Any binder for this site faces a mixed surface: hydrophobic and aromatic side chains lie among charged groups and loops, and covering the former can strip water from the latter. The target is methylated-DNA--protein-cysteine methyltransferase from a Poribacteria bacterium, possibly a single domain of it. The binder is a 94-residue helical minibinder. All structures and outcomes here are computed, and none is confirmed by experiment.

Target: MQVIGESSCISRLSFDDIPPLTTPEIPDVPILSNAYDILTRYFAGEKVDFYPVPLTLCGGTEFQIAVWNTIREIPYGETRTYKWVAEQIGKPKAVRAVGGAVGANPISILIPCHRVIGSNGKLGGYGGGIERKRLLLQLEGYPVETLK

Starting design, the first running best: SPEEEARRRYERDIAEAERMLREYVAGRGNPLYQYVTRQIILLYIDAVVKQFDPSATNEDVKRKLIELMKKVGFTEKEREDMIKAYEELMRALQ

Structure prediction before any mutation:
Amino acid sequence: MQVIGESSCISRLSFDDIPPLTTPEIPDVPILSNAYDILTRYFAGEKVDFYPVPLTLCGGTEFQIAVWNTIREIPYGETRTYKWVAEQIGKPKAVRAVGGAVGANPISILIPCHRVIGSNGKLGGYGGGIERKRLLLQLEGYPVETLK
Amino acid sequence: SPEEEARRRYERDIAEAERMLREYVAGRGNPLYQYVTRQIILLYIDAVVKQFDPSATNEDVKRKLIELMKKVGFTEKEREDMIKAYEELMRALQ
Repeated sequence: MQVIGESSCISRLSFDDIPPLTTPEIPDVPILSNAYDILTRYFAGEKVDFYPVPLTLCGGTEFQIAVWNTIREIPYGETRTYKWVAEQIGKPKAVRAVGGAVGANPISILIPCHRVIGSNGKLGGYGGGIERKRLLLQLEGYPVETLK
Repeated sequence: SPEEEARRRYERDIAEAERMLREYVAGRGNPLYQYVTRQIILLYIDAVVKQFDPSATNEDVKRKLIELMKKVGFTEKEREDMIKAYEELMRALQ
């Protein structure tokens, strides 16, 4: 959304609940414009890459931050399992804890937790609600009708 | 002159804000789009106004926001909701 050092955070999924942003510099107008344009193109159905958008993760545990950074690598229109995420962060037995971290995602969509699903083909939980998760996957062209 | 360049930049950025608001209103059938983009638009307009006029208050930003929303065709209810969202955002940033 804007350039913020790692000591500054967006701590909630809701924009109405965004905590104070602390930055050593005033947020740059072009950064806000770019984030807006990327999200608008995304909702228009374009295949966009969220990775270049500067994000600040704050208030997250070391474990949560590892999870969220791994999720940022999942490409548009693809999904990965909670188990895959646990393996990527070097904690293959922590699948349930990964589920908790996914649900605590502070920056909806830009950290694409909607792209993480269950190994059994179930959507799993989503902080913004399971129907919103289904809609985001459908927008990305994922065959949501194959999910249980 | 530096003053003229600042005015031209401000006018370009305000035109961009107007475009963002037009796209936001065109997104009335997509509440998730509106939910996600609203705060970015509000932060953008706040930054543009206050960079151009460092003495600008939140009330000055609200006046500009109302002006732009009326031009774009927001309903009275939509304008009230956006102003409330701006006030909540600024309160959270204190």

Mutations always refer to the binder.

Problem: Is Y35W, in helix 2, predicted to reduce binding?

Solution: No, predicted binding holds. Binder Y35 only grazes target F15, whereas tryptophan lies against target S108, I109, Y126, G128 and R132. The pose shifts and other contacts disappear, perhaps cancelling the gain. The mutation is not kept.

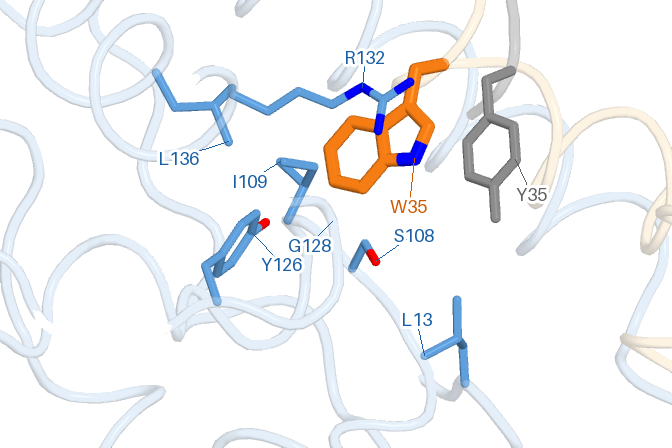
Y35W near target I109, Y126 and R132, with the old side chain gray, the new one orange and target residues blue. Each close-up shows one of several predicted models, with close polar atoms joined by dashes; the description keeps to bonds found in a majority of the models.

Problem: Which way does predicted binding move with Y33F and I40V, both in helix 2?

Solution: Upward. Binder F33 gives up tyrosine's hydrogen bonds to target Y36 and T40 but still rests on T40 and F43. The smaller V40 adds target A35 and L39 to isoleucine's partners, L32 and Y36. In the shifted pose, binder Y35 hydrogen-bonds to target Y126. Neither mutation can be credited alone, and both enter the running best.

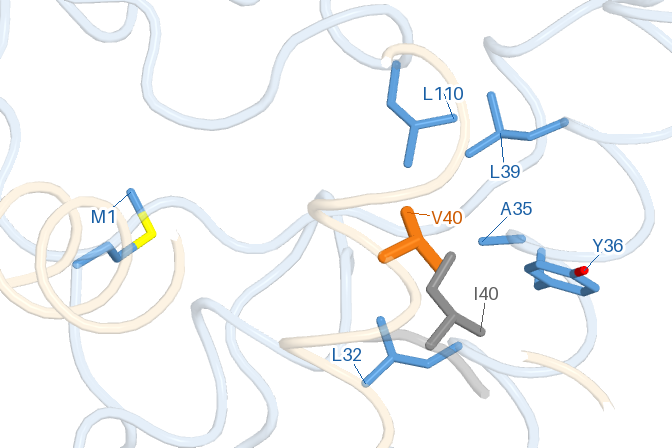
I40V among target L32, A35, Y36 and L39.

Problem: True or false: Q39D, in helix 2, would outperform the running best in predicted binding.

Solution: False, it would fall far short. Binder Q39 hydrogen-bonds to the backbone of target S108, while aspartate hardly reaches that loop. It is probably too short, and it has no side-chain donor.

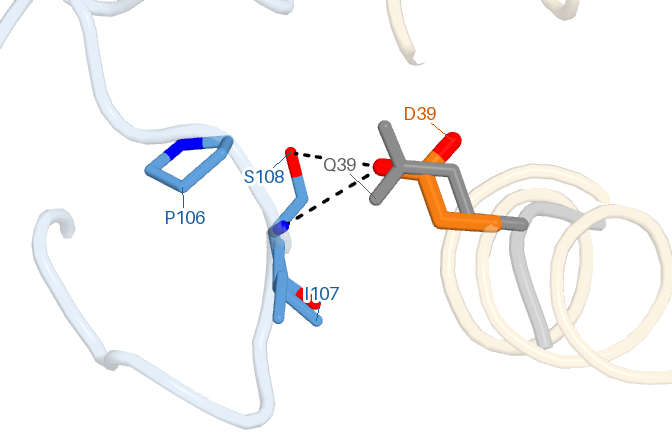
Q39D beside target P106, I107 and S108.

Problem: Would M20H in helix 1, with V40L, improve predicted binding?

Solution: No, a setback. Binder H20 hydrogen-bonds to target S33, where methionine packed, but L40 loses target L32 and L39. The pose moves, breaking the hydrogen bonds from binder E23 and Y35. This design cannot apportion the blame.

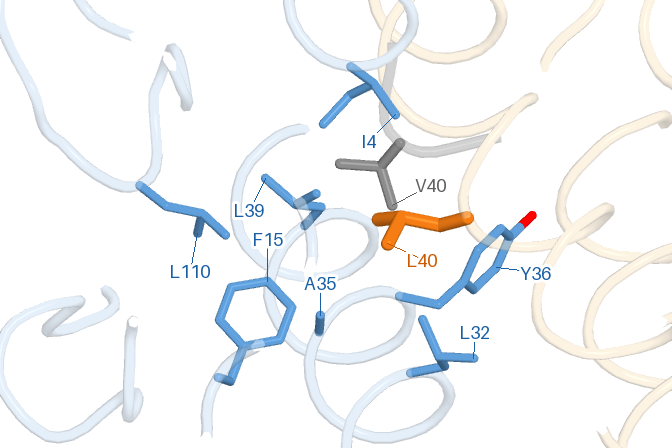
V40L near target L32, A35, Y36 and L39.

Problem: Would Q39M be expected to bind less well than the running best?

Solution: Yes, much weaker binding is predicted. Methionine finds no stable partner, and binder Y35 leaves target Y126. Since methionine roughly matches glutamine's length, the amide's hydrogen bond to target S108 seems to matter, beyond reach alone.

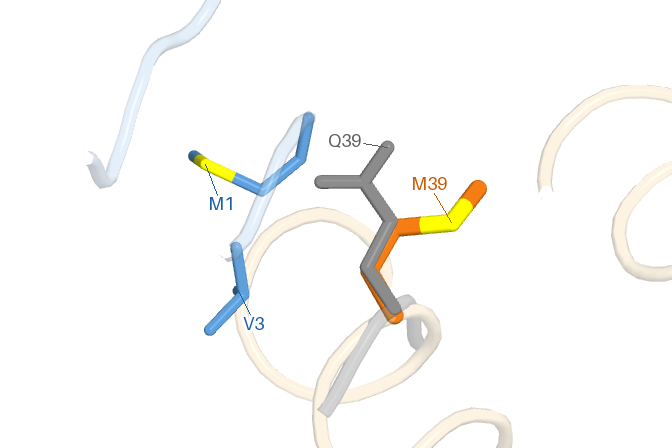
Q39M with target M1 and V3, the old binder overlaid on the new pose.

Problem: Is Y35H modelled as tighter or looser than the running best?

Solution: Looser. Binder Y35 now contacts target I109, Y126, G128 and R132, hydrogen-bonding to Y126. Histidine holds none of these, and binder Q39 loses its bond as the pose shifts. Given the earlier tie with tryptophan, a large ring appears useful here.

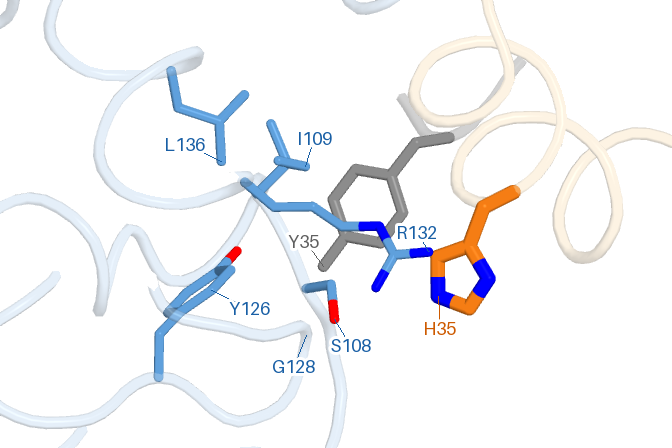
Y35H near target I109, Y126, G128 and R132.

Problem: Is V48P, in helix 2, predicted to reduce binding?

Solution: No, predicted binding holds. Proline touches target V29 as valine does. The salt bridge from binder R19 to target D37 goes, but so does the like-charge approach of binder E16 to D37, which may compensate. The running best is unchanged.

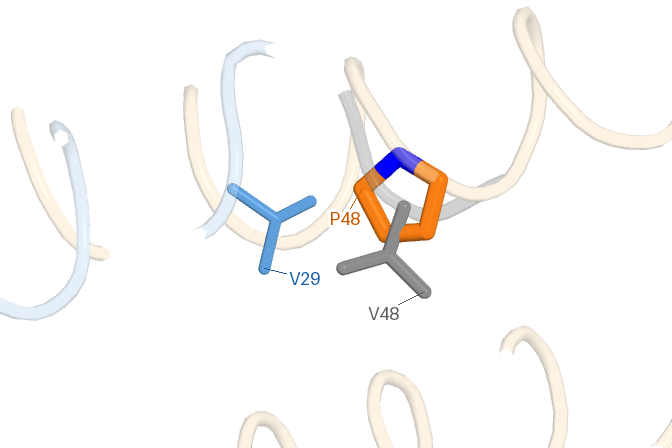
V48P beside target V29.

Problem: Which way does predicted binding move with Y44R, in helix 2?

Solution: Downward. Binder Y44 covers target V29, L32 and S33. Arginine keeps the first two and hydrogen-bonds to S33, but the bridge from binder R19 is lost. A ring probably suits this largely nonpolar patch better than a flexible, charged chain.

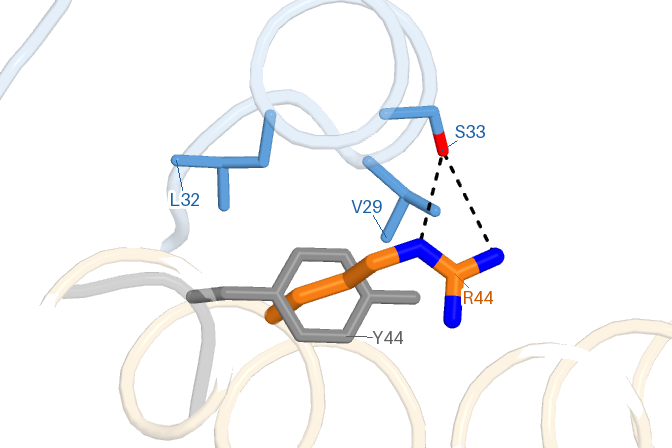
Y44R against target V29, L32 and S33.

Problem: True or false: L32Y, in helix 2, would outperform the running best in predicted binding.

Solution: False, it would underperform badly. Binder L32 nestles against target F43, L135 and L136. Tyrosine exchanges L136 for R132, the pose shifts, and binder Y35 parts from target Y126. The ring may be too bulky for this hydrophobic spot.

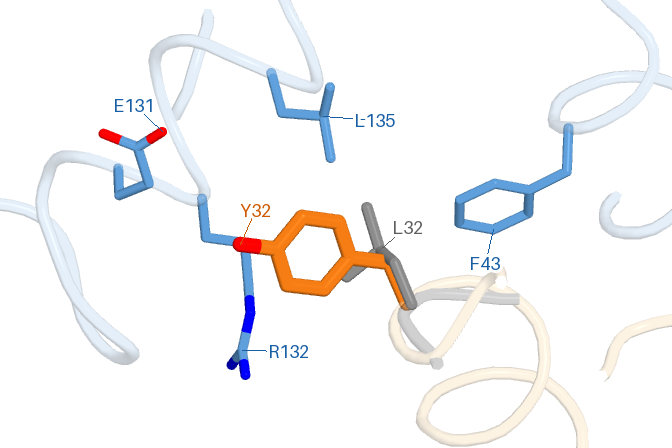
L32Y near target F43, R132 and L135, the old binder overlaid on the new pose.

Problem: Would L93P, in helix 4, improve predicted binding?

Solution: No, a setback. Binder L93 only brushes target R12, L13, P106 and I107. Proline meets target P20 and T22 in an altered pose that separates binder Y35 from target Y126. Proline may disturb the helix end, though the contacts leave the cause unclear.

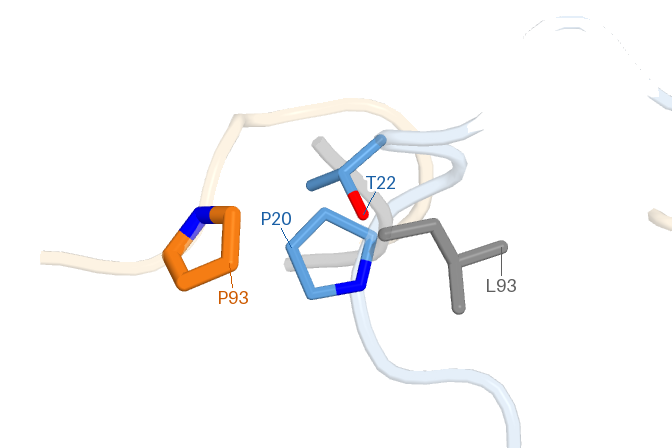
L93P with target P20 and T22, the old binder overlaid on the new pose.

Problem: Would V40L alone be expected to bind less well than the running best?

Solution: Yes, far weaker binding is predicted. Of valine's partners, target L32, A35, Y36 and L39, leucine retains only A35, and the pose shifts. Isoleucine is equally large yet holds L32 and Y36, so branching near the backbone may matter. M20H appears to soften this loss in the earlier pair.

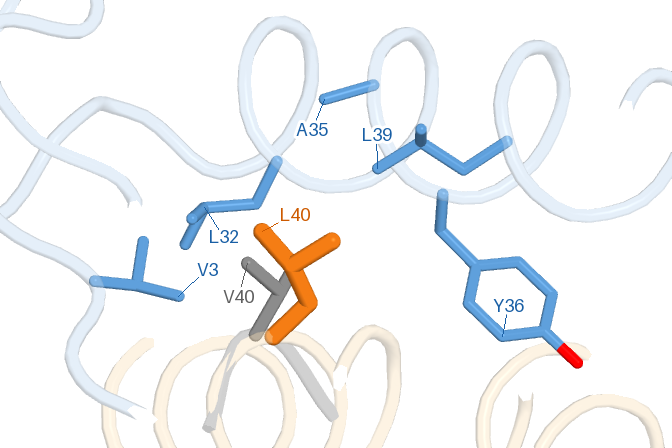
V40L near target L32, A35, Y36 and L39, the old binder overlaid on the new pose.

Problem: Is E23V, in helix 1, modelled as tighter or looser than the running best?

Solution: Much looser. Valine still touches target Y36 but cannot replace glutamate's hydrogen bond to it, and binder Y35 loses target Y126. The bond to Y36 plausibly helps position the binder.

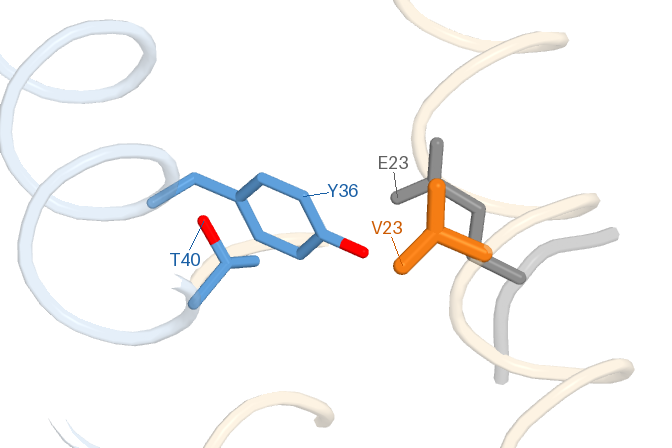
E23V beside target Y36 and T40.

Problem: Are F33V and Q94G, the latter at the C-terminus, together predicted to reduce binding?

Solution: Yes, greatly. Binder V33 keeps target F43 but loses T40, while G94 gives up glancing contacts with target R12 and G59. Losing the ring is the likelier cause, although neither mutation is tested alone.

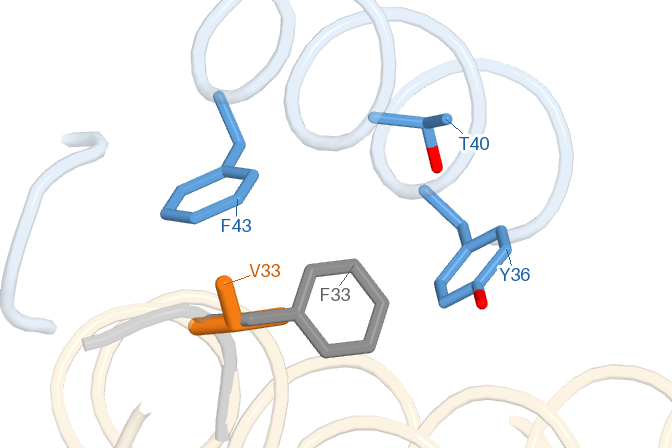
F33V near target Y36, T40 and F43.

Problem: Which way does predicted binding move with L32R and Q51W, both in helix 2?

Solution: Steeply downward. Binder R32 retains target L135 but loses F43 and L136, and position 51 moves from target P27 to I26. Binder Y35 again leaves target Y126 as the pose changes. A charge in leucine's hydrophobic seat is a plausible culprit, but W51 may contribute.

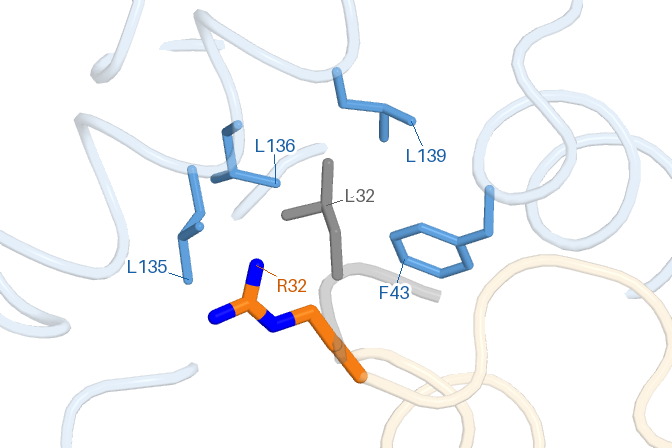
L32R near target F43, L135 and L136.

Problem: True or false: V36G, in helix 2, would outperform the running best in predicted binding.

Solution: True, it would. Binder V36 presses on target L39 and Y42, whereas glycine scarcely touches the target. Its neighbours gain: binder L32 reaches target R132, Y35 reaches S108, and T37 reaches F43. Removing the side chain may let the helix settle closer. The mutation is kept.

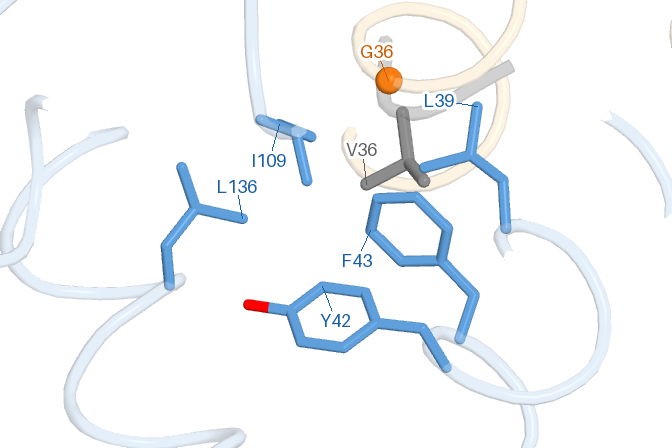
V36G near target L39, Y42, F43 and I109.

The overall best design carries Y33F, V36G and I40V. It is predicted to bind far better than the start, with a confidently modelled interface.

Its sequence: SPEEEARRRYERDIAEAERMLREYVAGRGNPLFQYGTRQVILLYIDAVVKQFDPSATNEDVKRKLIELMKKVGFTEKEREDMIKAYEELMRALQ

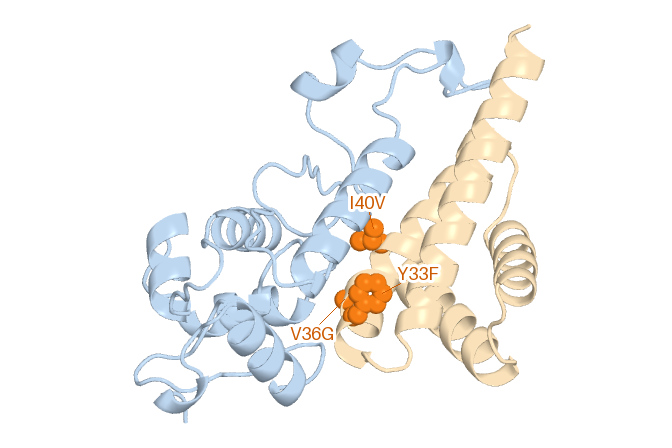
The final complex, with the target pale blue, the binder pale orange and the mutated side chains as orange spheres.

The predictions favor an interface carried by binder helix 2: leucine at 32 against target F43, L135 and L136, phenylalanine at 33 over target T40 and F43, and tyrosine at 44 over target V29 and L32. They favor glycine at 36 and compact valine at 40, facing the target helix that bears Y36 and L39.

The favored polar anchors are binder Y35 to target Y126 and S108, binder Q39 to the backbone of target P106 and S108, and, from helix 1, binder E23 to target Y36. Binder position 48 tolerates proline.

The predictions disfavor tyrosine and probably arginine at binder position 32, histidine at 35, leucine at 40, arginine at 44, proline at 93, and replacements that forfeit the hydrogen bonds at 23 or 39.